Biochemist: This site on the excreted virulence factor EspC from Glycomyces sets aromatic and aliphatic helix faces beside a strongly acidic loop. How does a minibinder cover the greasy surface while satisfying the charges at its edge?

The target sequence is MGGRKIDTEEMRDVADNAVSVVVDLYYDLVNDTADAGLVRDEAFSDANGSVHSFGSSWDQCFKLFYNCLYETSAASEAYQKALKKVADDAEDDEAMFESSFDEARDDELGSDYTTVEDQVKDQGIDPQTDDAYDLEEAPNPYEDELS

The starting binder is DLEEVREELREVIDLLKEVPEEFAEASDDGEDPEKELEKLLRTLERNFRRVRDKMREHWDDPLPIFADFVEDRFDLAEARARRLERASRRERR

Modelled complex:
Amino acid sequence: MGGRKIDTEEMRDVADNAVSVVVDLYYDLVNDTADAGLVRDEAFSDANGSVHSFGSSWDQCFKLFYNCLYETSAASEAYQKALKKVADDAEDDEAMFESSFDEARDDELGSDYTTVEDQVKDQGIDPQTDDAYDLEEAPNPYEDELS
Amino acid sequence: DLEEVREELREVIDLLKEVPEEFAEASDDGEDPEKELEKLLRTLERNFRRVRDKMREHWDDPLPIFADFVEDRFDLAEARARRLERASRRERR
């Protein structure tokens, strides 16, 4: 079946019924994880504001996990949007899908956020051999005004 | 199955919430809190790998670009957890 036409109805069904569930999952998990980070300074600080070195290690693990979830959530939304765009345009073009996905992902991540991969690359860090590097934390979608 | 992925990620989130509380209690009791960090890091490494594998297994066919993206992210998380665990052990002994 070379040259088989893409079933746009199936693509829309995947986007609306399968991918949307993944989108909702990661959205909820990002919110729950952001809550875990709110206590970090209290739990590892003494009364003088000095942070125990264990807290720094925990914080680095937290940021990595949270940033990975944040990026995964953005990617799931981007995938959903790209599937719908390809179905609407009735295009059978993998390059167009990938371009639409990349654009939607960057939009969901926000212009001020640098991904974990880019931070590692920009700083010349080798995650397999370097012991300590500090990541910039992804945005918290539950800012104080919306609590 | 999506519920399996949810459960694996929930375990990690629960550990991230519980470890700060257990650290504070262990310090009061004179226990070795660095051992708890090593245990957390091993658990995180294992769970990151399992999530990566489950996402690829369940969604590789219909969502290959997404599965690749998730795998790349959780590979970095696993490597980081392993490095932190090794560094903690060297400083102890």

Structural biologist: All structures and binding outcomes here come from computation, with none measured. The binder starts with three helices. Helix 1 lays hydrophobic side chains along target L25, F65, W58 and F54, and helix 2 runs past target C61. Helix 3 stretches from target F101 to the acidic loop, where binder arginines meet target D131. Each round is compared with the incumbent, the best design so far.

Biochemist: What happens with L2D/M55R in round 1?

Structural biologist: The modelled interface deteriorates. Binder L2 in helix 1 originally rests against target V21, V22 and L25, and M55 in helix 2 against target Y26. The mutant cannot be placed reliably, so its contacts are unknown. Charges probably suit these largely nonpolar surfaces poorly, since burying them strips away water.

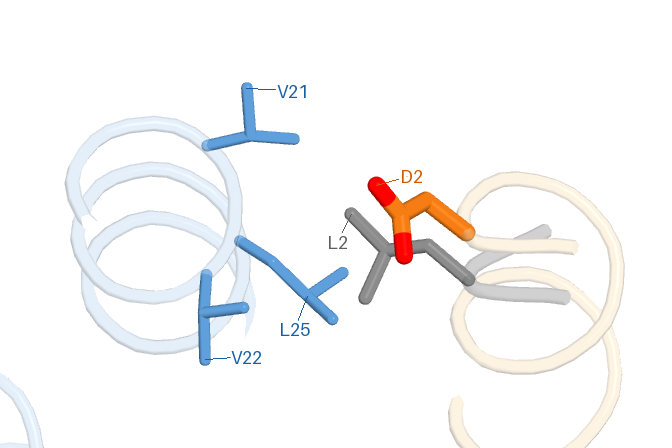
L2D beside target V21, V22 and L25, with the old side chain gray, the new one orange and target residues blue. These views use one predicted model apiece and draw its polar contacts as dashes; only those that persist from model to model count as bonds in the text.

Biochemist: And F66L/R90Q, both in helix 3?

Structural biologist: The modelled interface is essentially unchanged, so the incumbent stays. Binder F66 touches target Y26, T72, A75 and S76, whereas leucine keeps only A75. Glutamine gives up R90's salt bridge to target D131. Neither the full ring nor that ion pair appears essential here.

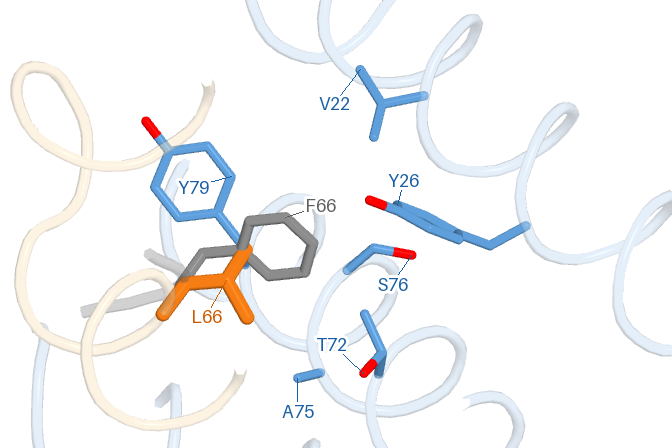
F66L with target Y26, T72, A75 and S76.

Biochemist: What about R80V/R83Y in round 3?

Structural biologist: This pair makes the modelled interface deteriorate. In helix 3 of the incumbent, R80 hydrogen-bonds to target Q60 and the D131 backbone, while R83 bonds to the target T129 backbone and forms a salt bridge with D131. No dependable placement emerges for the mutant. Losing long, positive hydrogen-bond donors beside an acidic loop is a plausible cause.

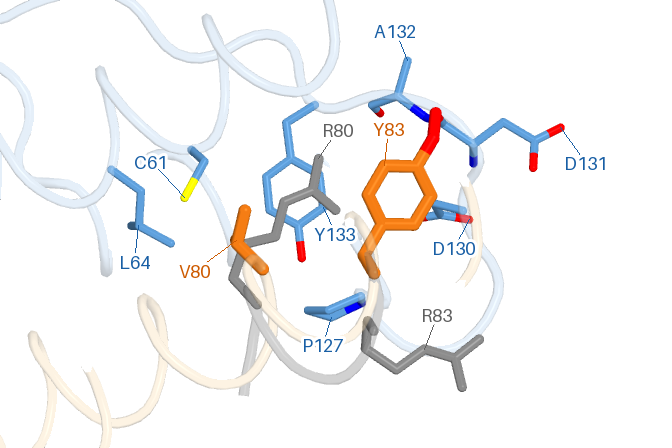
R80V/R83Y with target L64, P127, D130, D131 and Y133.

Biochemist: How does P20N/L37Q fare?

Structural biologist: The modelled interface deteriorates. Binder P20 in helix 1 lies against target F44 and W58, but asparagine touches A43 instead. In helix 2, Q37 keeps leucine's contact with target F54 and turns its contact with S57 into a hydrogen bond. That bond apparently cannot offset putting polar amides beside an aromatic cluster.

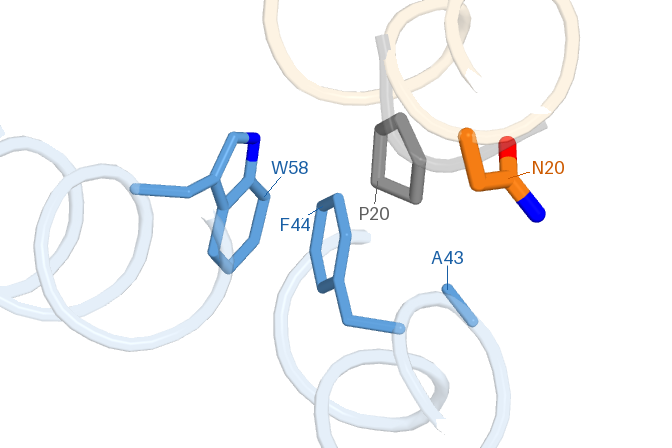
P20N with target A43, F44 and W58.

Biochemist: Round 5 brings L16Y/F74W. What follows?

Structural biologist: The modelled interface holds level, and neither mutation is kept. Y16 in helix 1 retains leucine's target neighbors W58, F62 and F65, and hydrogen-bonds to the backbone of C61 and F62. In helix 3, F74 only grazes the target, while W74 settles against target F65, C68 and L69 and bonds to T72. Lost contacts elsewhere, including binder V19 with target W58, may cancel these gains.

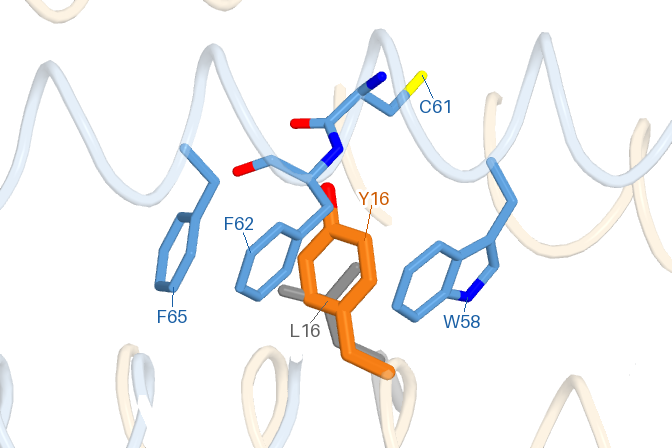
L16Y with target W58, C61, F62 and F65.

Biochemist: What does K17F/A77L do?

Structural biologist: It makes the modelled interface deteriorate. Beforehand, K17 in helix 1 touches target A36, and A77 in helix 3 touches target L64. Afterward the binder's position is uncertain, so contacts cannot explain the result or single out a mutation. Added hydrophobic bulk is evidently no guarantee of a gain.

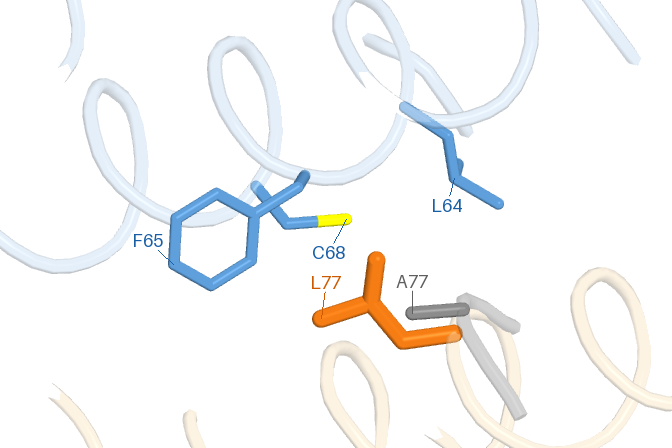
A77L with target L64, F65 and C68.

Biochemist: And V12L/V19N, both in helix 1?

Structural biologist: Here too the modelled interface deteriorates. Binder V12 normally meets target F65, and binder V19 meets target F54 and W58, but the mutant has no trustworthy arrangement. Asparagine may be too polar for those rings, or the longer leucine may crowd its neighbor.

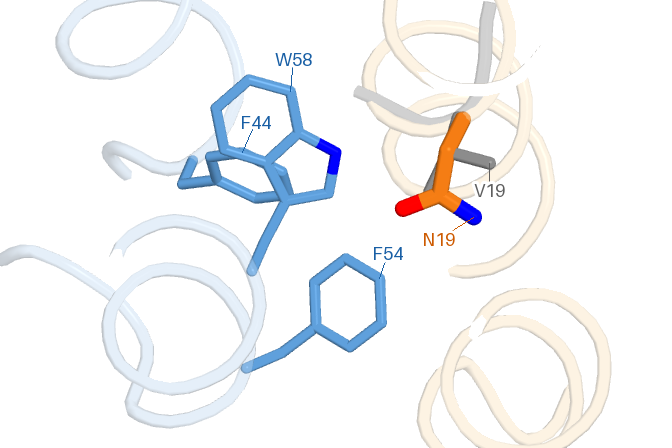
V19N with target F44, F54 and W58.

Biochemist: What comes of L63M/F69Y in round 8?

Structural biologist: The modelled interface improves, making this the incumbent. In the binder's loop, M63 keeps leucine's contact with target Y79 and also reaches target V19. Y69 in helix 3 has the same partners as phenylalanine, target E71, A75 and R105. Binder F48 also gains target L64. Methionine's flexible reach may help, and a hydroxyl could suit the charged neighbors, but neither mutation is tested alone.

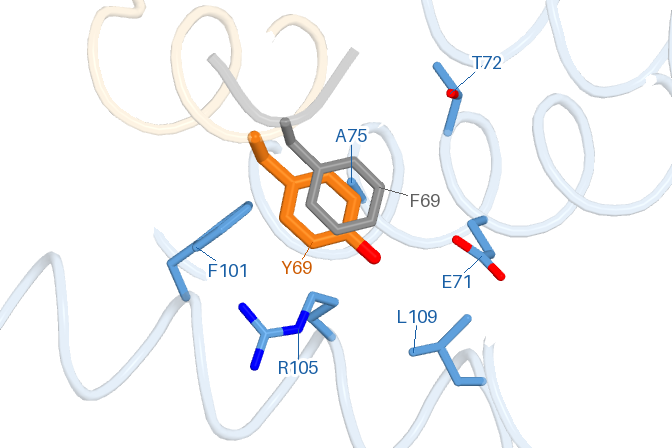
F69Y with target E71, A75, F101 and R105.

Biochemist: How does L16V/F23L compare with that?

Structural biologist: The modelled interface deteriorates. Both helix 1 side chains shrink. V16 still touches target W58 and F62 but loses F65 and the backbone hydrogen bond to W58. L23 keeps target F44 while letting go of H52 and F54. The smaller residues probably leave the aromatic patch less well covered.

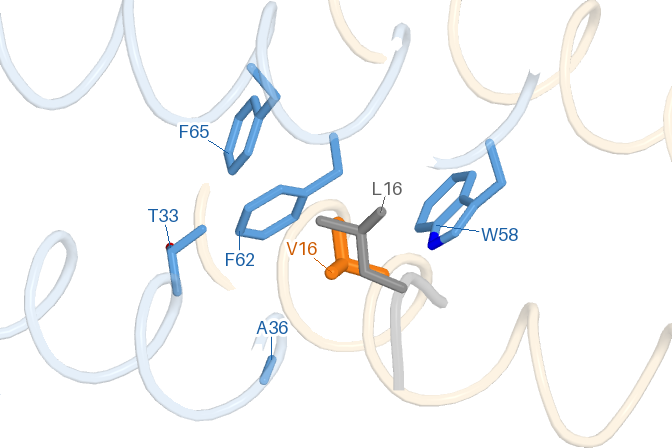
L16V with target W58, F62 and F65.

Biochemist: Round 10 is L2V/R92E. What is the result?

Structural biologist: There is no appreciable change in the modelled interface, and the incumbent stands. Binder V2 holds target V21 and L25 but drops V22, while binder V5 picks up target L25. Position 92, at the end of helix 3, has no stable partner with either charge. A smaller nonpolar residue seems acceptable at position 2.

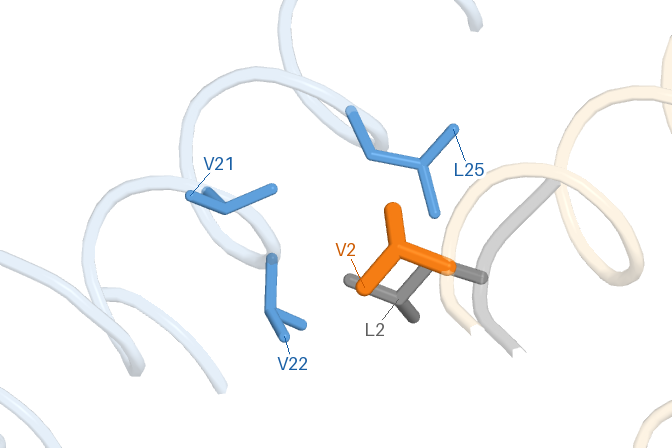
L2V with target V21, V22 and L25.

Biochemist: What about P20I/A77Y?

Structural biologist: The modelled interface improves greatly, and both mutations join L63M/F69Y in the incumbent. Binder I20 touches target F44 and W58 as proline did, but may fit them better, and it restores a backbone NH to the helix. Where A77 touched target L64, Y77 reaches target C68 and V116 and hydrogen-bonds to E71, which loses its salt bridge with binder R73. Tyrosine's ring and hydroxyl seem suited to this mixed surface. Binder P33 and L44 also gain target F54 and L64, respectively. The credit cannot be divided between the mutations.

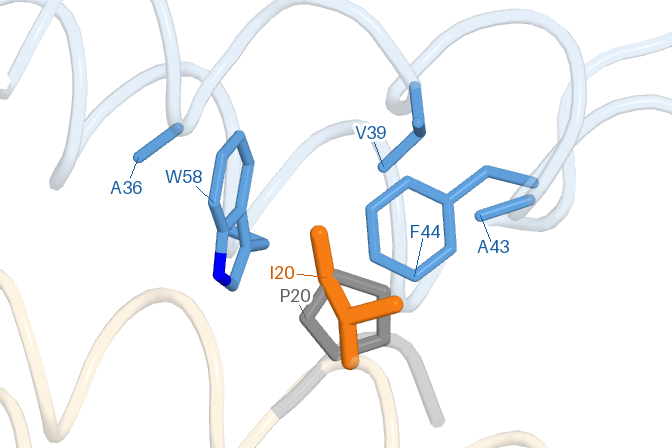
P20I with target V39, A43, F44 and W58.

Biochemist: And P33R/L84A in round 12?

Structural biologist: The modelled interface deteriorates sharply. P33 in helix 2 sits against target F54, whereas arginine merely brushes H52. L84 in helix 3 touches target Q60 and L64, whereas alanine has no lasting contact. The binder also shifts, suggesting that one or both nonpolar contacts help hold it in register.

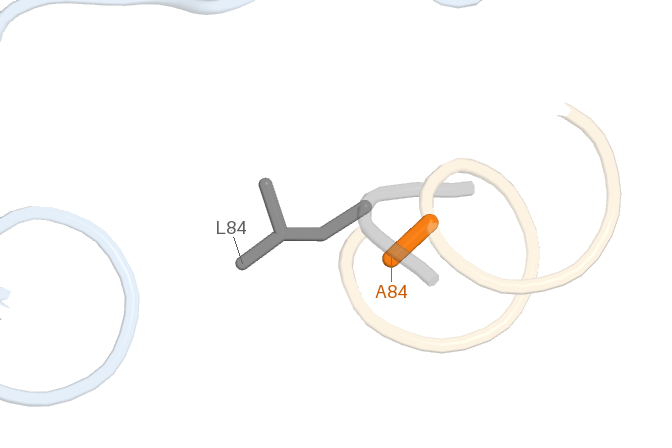
L84A, with the old binder laid onto the new pose and no target residue near enough to draw.

Biochemist: What does E34K/L84G give?

Structural biologist: A large deterioration of the modelled interface. E34 in helix 2 only skims target F54, and lysine finds no steady partner. G84 loses leucine's contacts with target Q60 and L64. Glycine removes the side chain and may loosen the helix, although the charge reversal could contribute too.

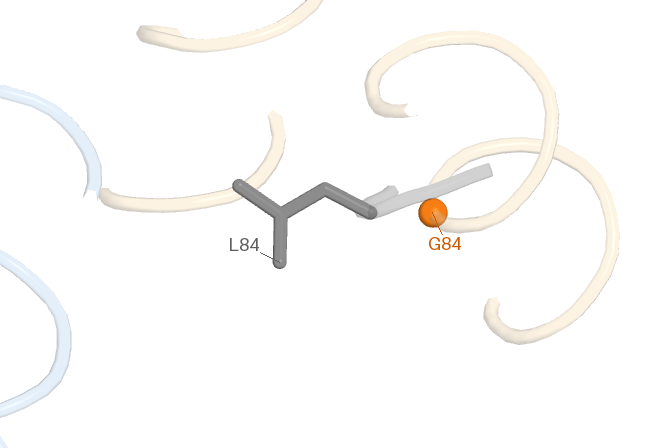
L84G, with the old binder superimposed on the new pose and no target residue within drawing range.

Biochemist: How does F48Y/R90W turn out?

Structural biologist: The modelled interface deteriorates markedly. F48 in helix 2 nestles against target L64, F65 and C68, and tyrosine sustains none of this. W90 loses the salt bridge to target D131. Since that loss was tolerated in round 2, suspicion falls on placing a hydroxyl in a nonpolar spot, though tryptophan's bulk is not cleared.

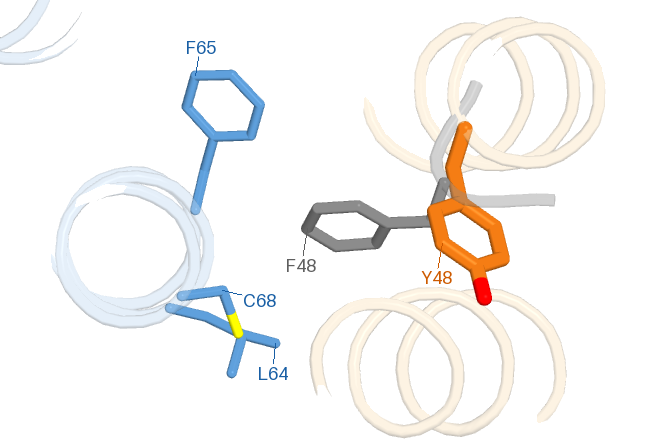
F48Y with target L64, F65 and C68.

Biochemist: Round 15 has L37Y/L84F. What happens?

Structural biologist: With these the modelled interface deteriorates severely, and the binder moves. Binder L37 contacts target F54 and S57, but tyrosine scarcely reaches F54. F84 keeps no regular contact in place of leucine's with target Q60 and L64. Smaller and larger replacements at 84 have now fared badly, suggesting that leucine's shape matters, though each came with another mutation.

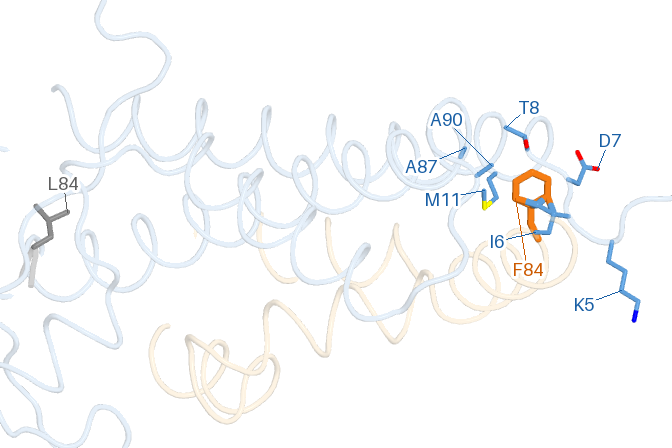
L84F, with the old binder laid onto the new pose, near target K5, I6, D7, T8 and M11.

Biochemist: And V19A/Y77Q?

Structural biologist: The modelled interface deteriorates by a wide margin. Binder A19 retains target F54 but loses W58. Q77 lies against target L64, F65 and C68, without tyrosine's V116 contact or E71 hydrogen bond. Binder R73 regains its salt bridge to target E71, which apparently cannot make up for the lost nonpolar coverage.

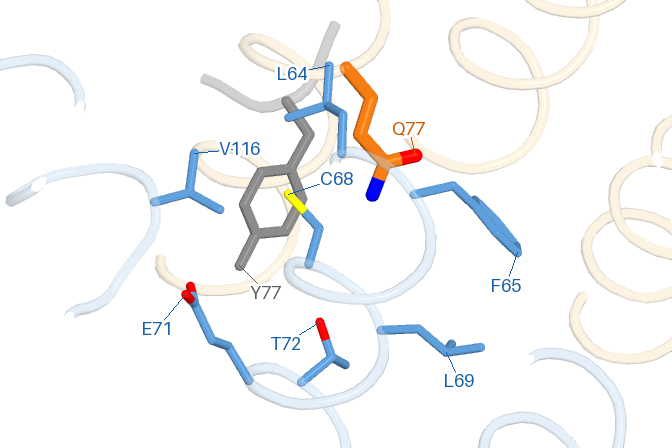
Y77Q with target L64, F65, C68, E71 and V116.

Biochemist: What is the effect of I20T/L44E?

Structural biologist: The modelled interface deteriorates steeply. In the incumbent, I20 covers target F44 and W58, and L44 in helix 2 covers target L64 and F65. The prediction cannot settle where the mutant sits. A carboxylate in that greasy seam is likely costly, and threonine, though branched like isoleucine, is smaller and more polar.

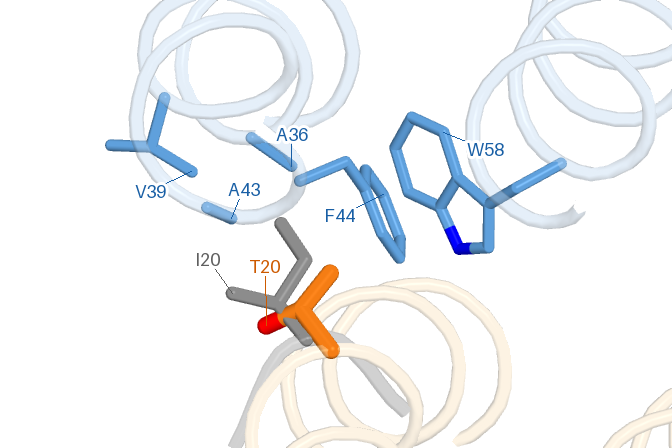
I20T with target V39, A43, F44 and W58.

Biochemist: What about V5G/P64I?

Structural biologist: Again the modelled interface deteriorates greatly. V5 in helix 1 leans on target L25, while P64, at the start of helix 3, has only glancing contact with target Y79. No reliable complex results. Glycine may fray helix 1, and proline may be needed to shape the turn into helix 3, but the contacts establish neither idea.

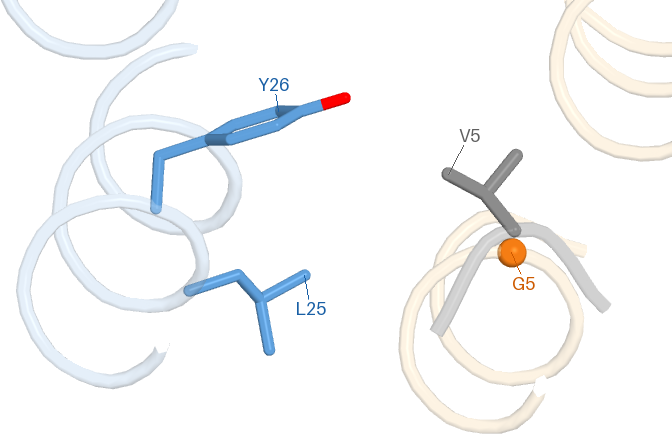
V5G with target L25 and Y26.

Biochemist: Which design comes out best overall?

Structural biologist: The round 11 incumbent, carrying P20I/L63M/F69Y/A77Y. Its modelled interface is greatly improved over the start and is predicted with confidence.

Its sequence is DLEEVREELREVIDLLKEVIEEFAEASDDGEDPEKELEKLLRTLERNFRRVRDKMREHWDDPMPIFADYVEDRFDLYEARARRLERASRRERR

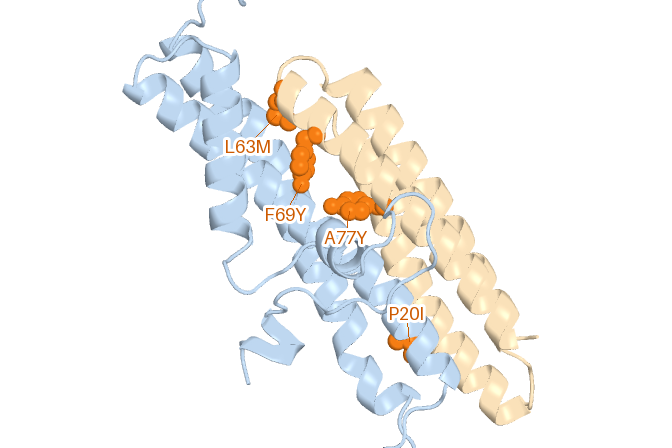
The whole final complex, with the target pale blue, the binder pale orange and the side chains of P20I/L63M/F69Y/A77Y as orange spheres.

Biochemist: So what does this target want from a binder?

Structural biologist: The predictions favor a closely fitted nonpolar face. Binder L16, V19, I20 and F23 cover the target's aromatic patch around F44, F54 and W58, while binder L44, F48 and L84 gather around target L64. They also favor tyrosine at binder 77, reaching target V116 and E71, and arginines at 80 and 83 for the acidic loop. Binder M63 and Y69 help as a pair. Because all mutations came in pairs, preferences at single positions remain inferences.

There appears to be latitude at binder 66, 74, 90 and 92, and room for valine at 2 or tyrosine at 16. The predictions argue against charges or small polar groups on the nonpolar face, trimming the residues over the aromatic patch, putting glycine in the helices, and replacing F48 or L84.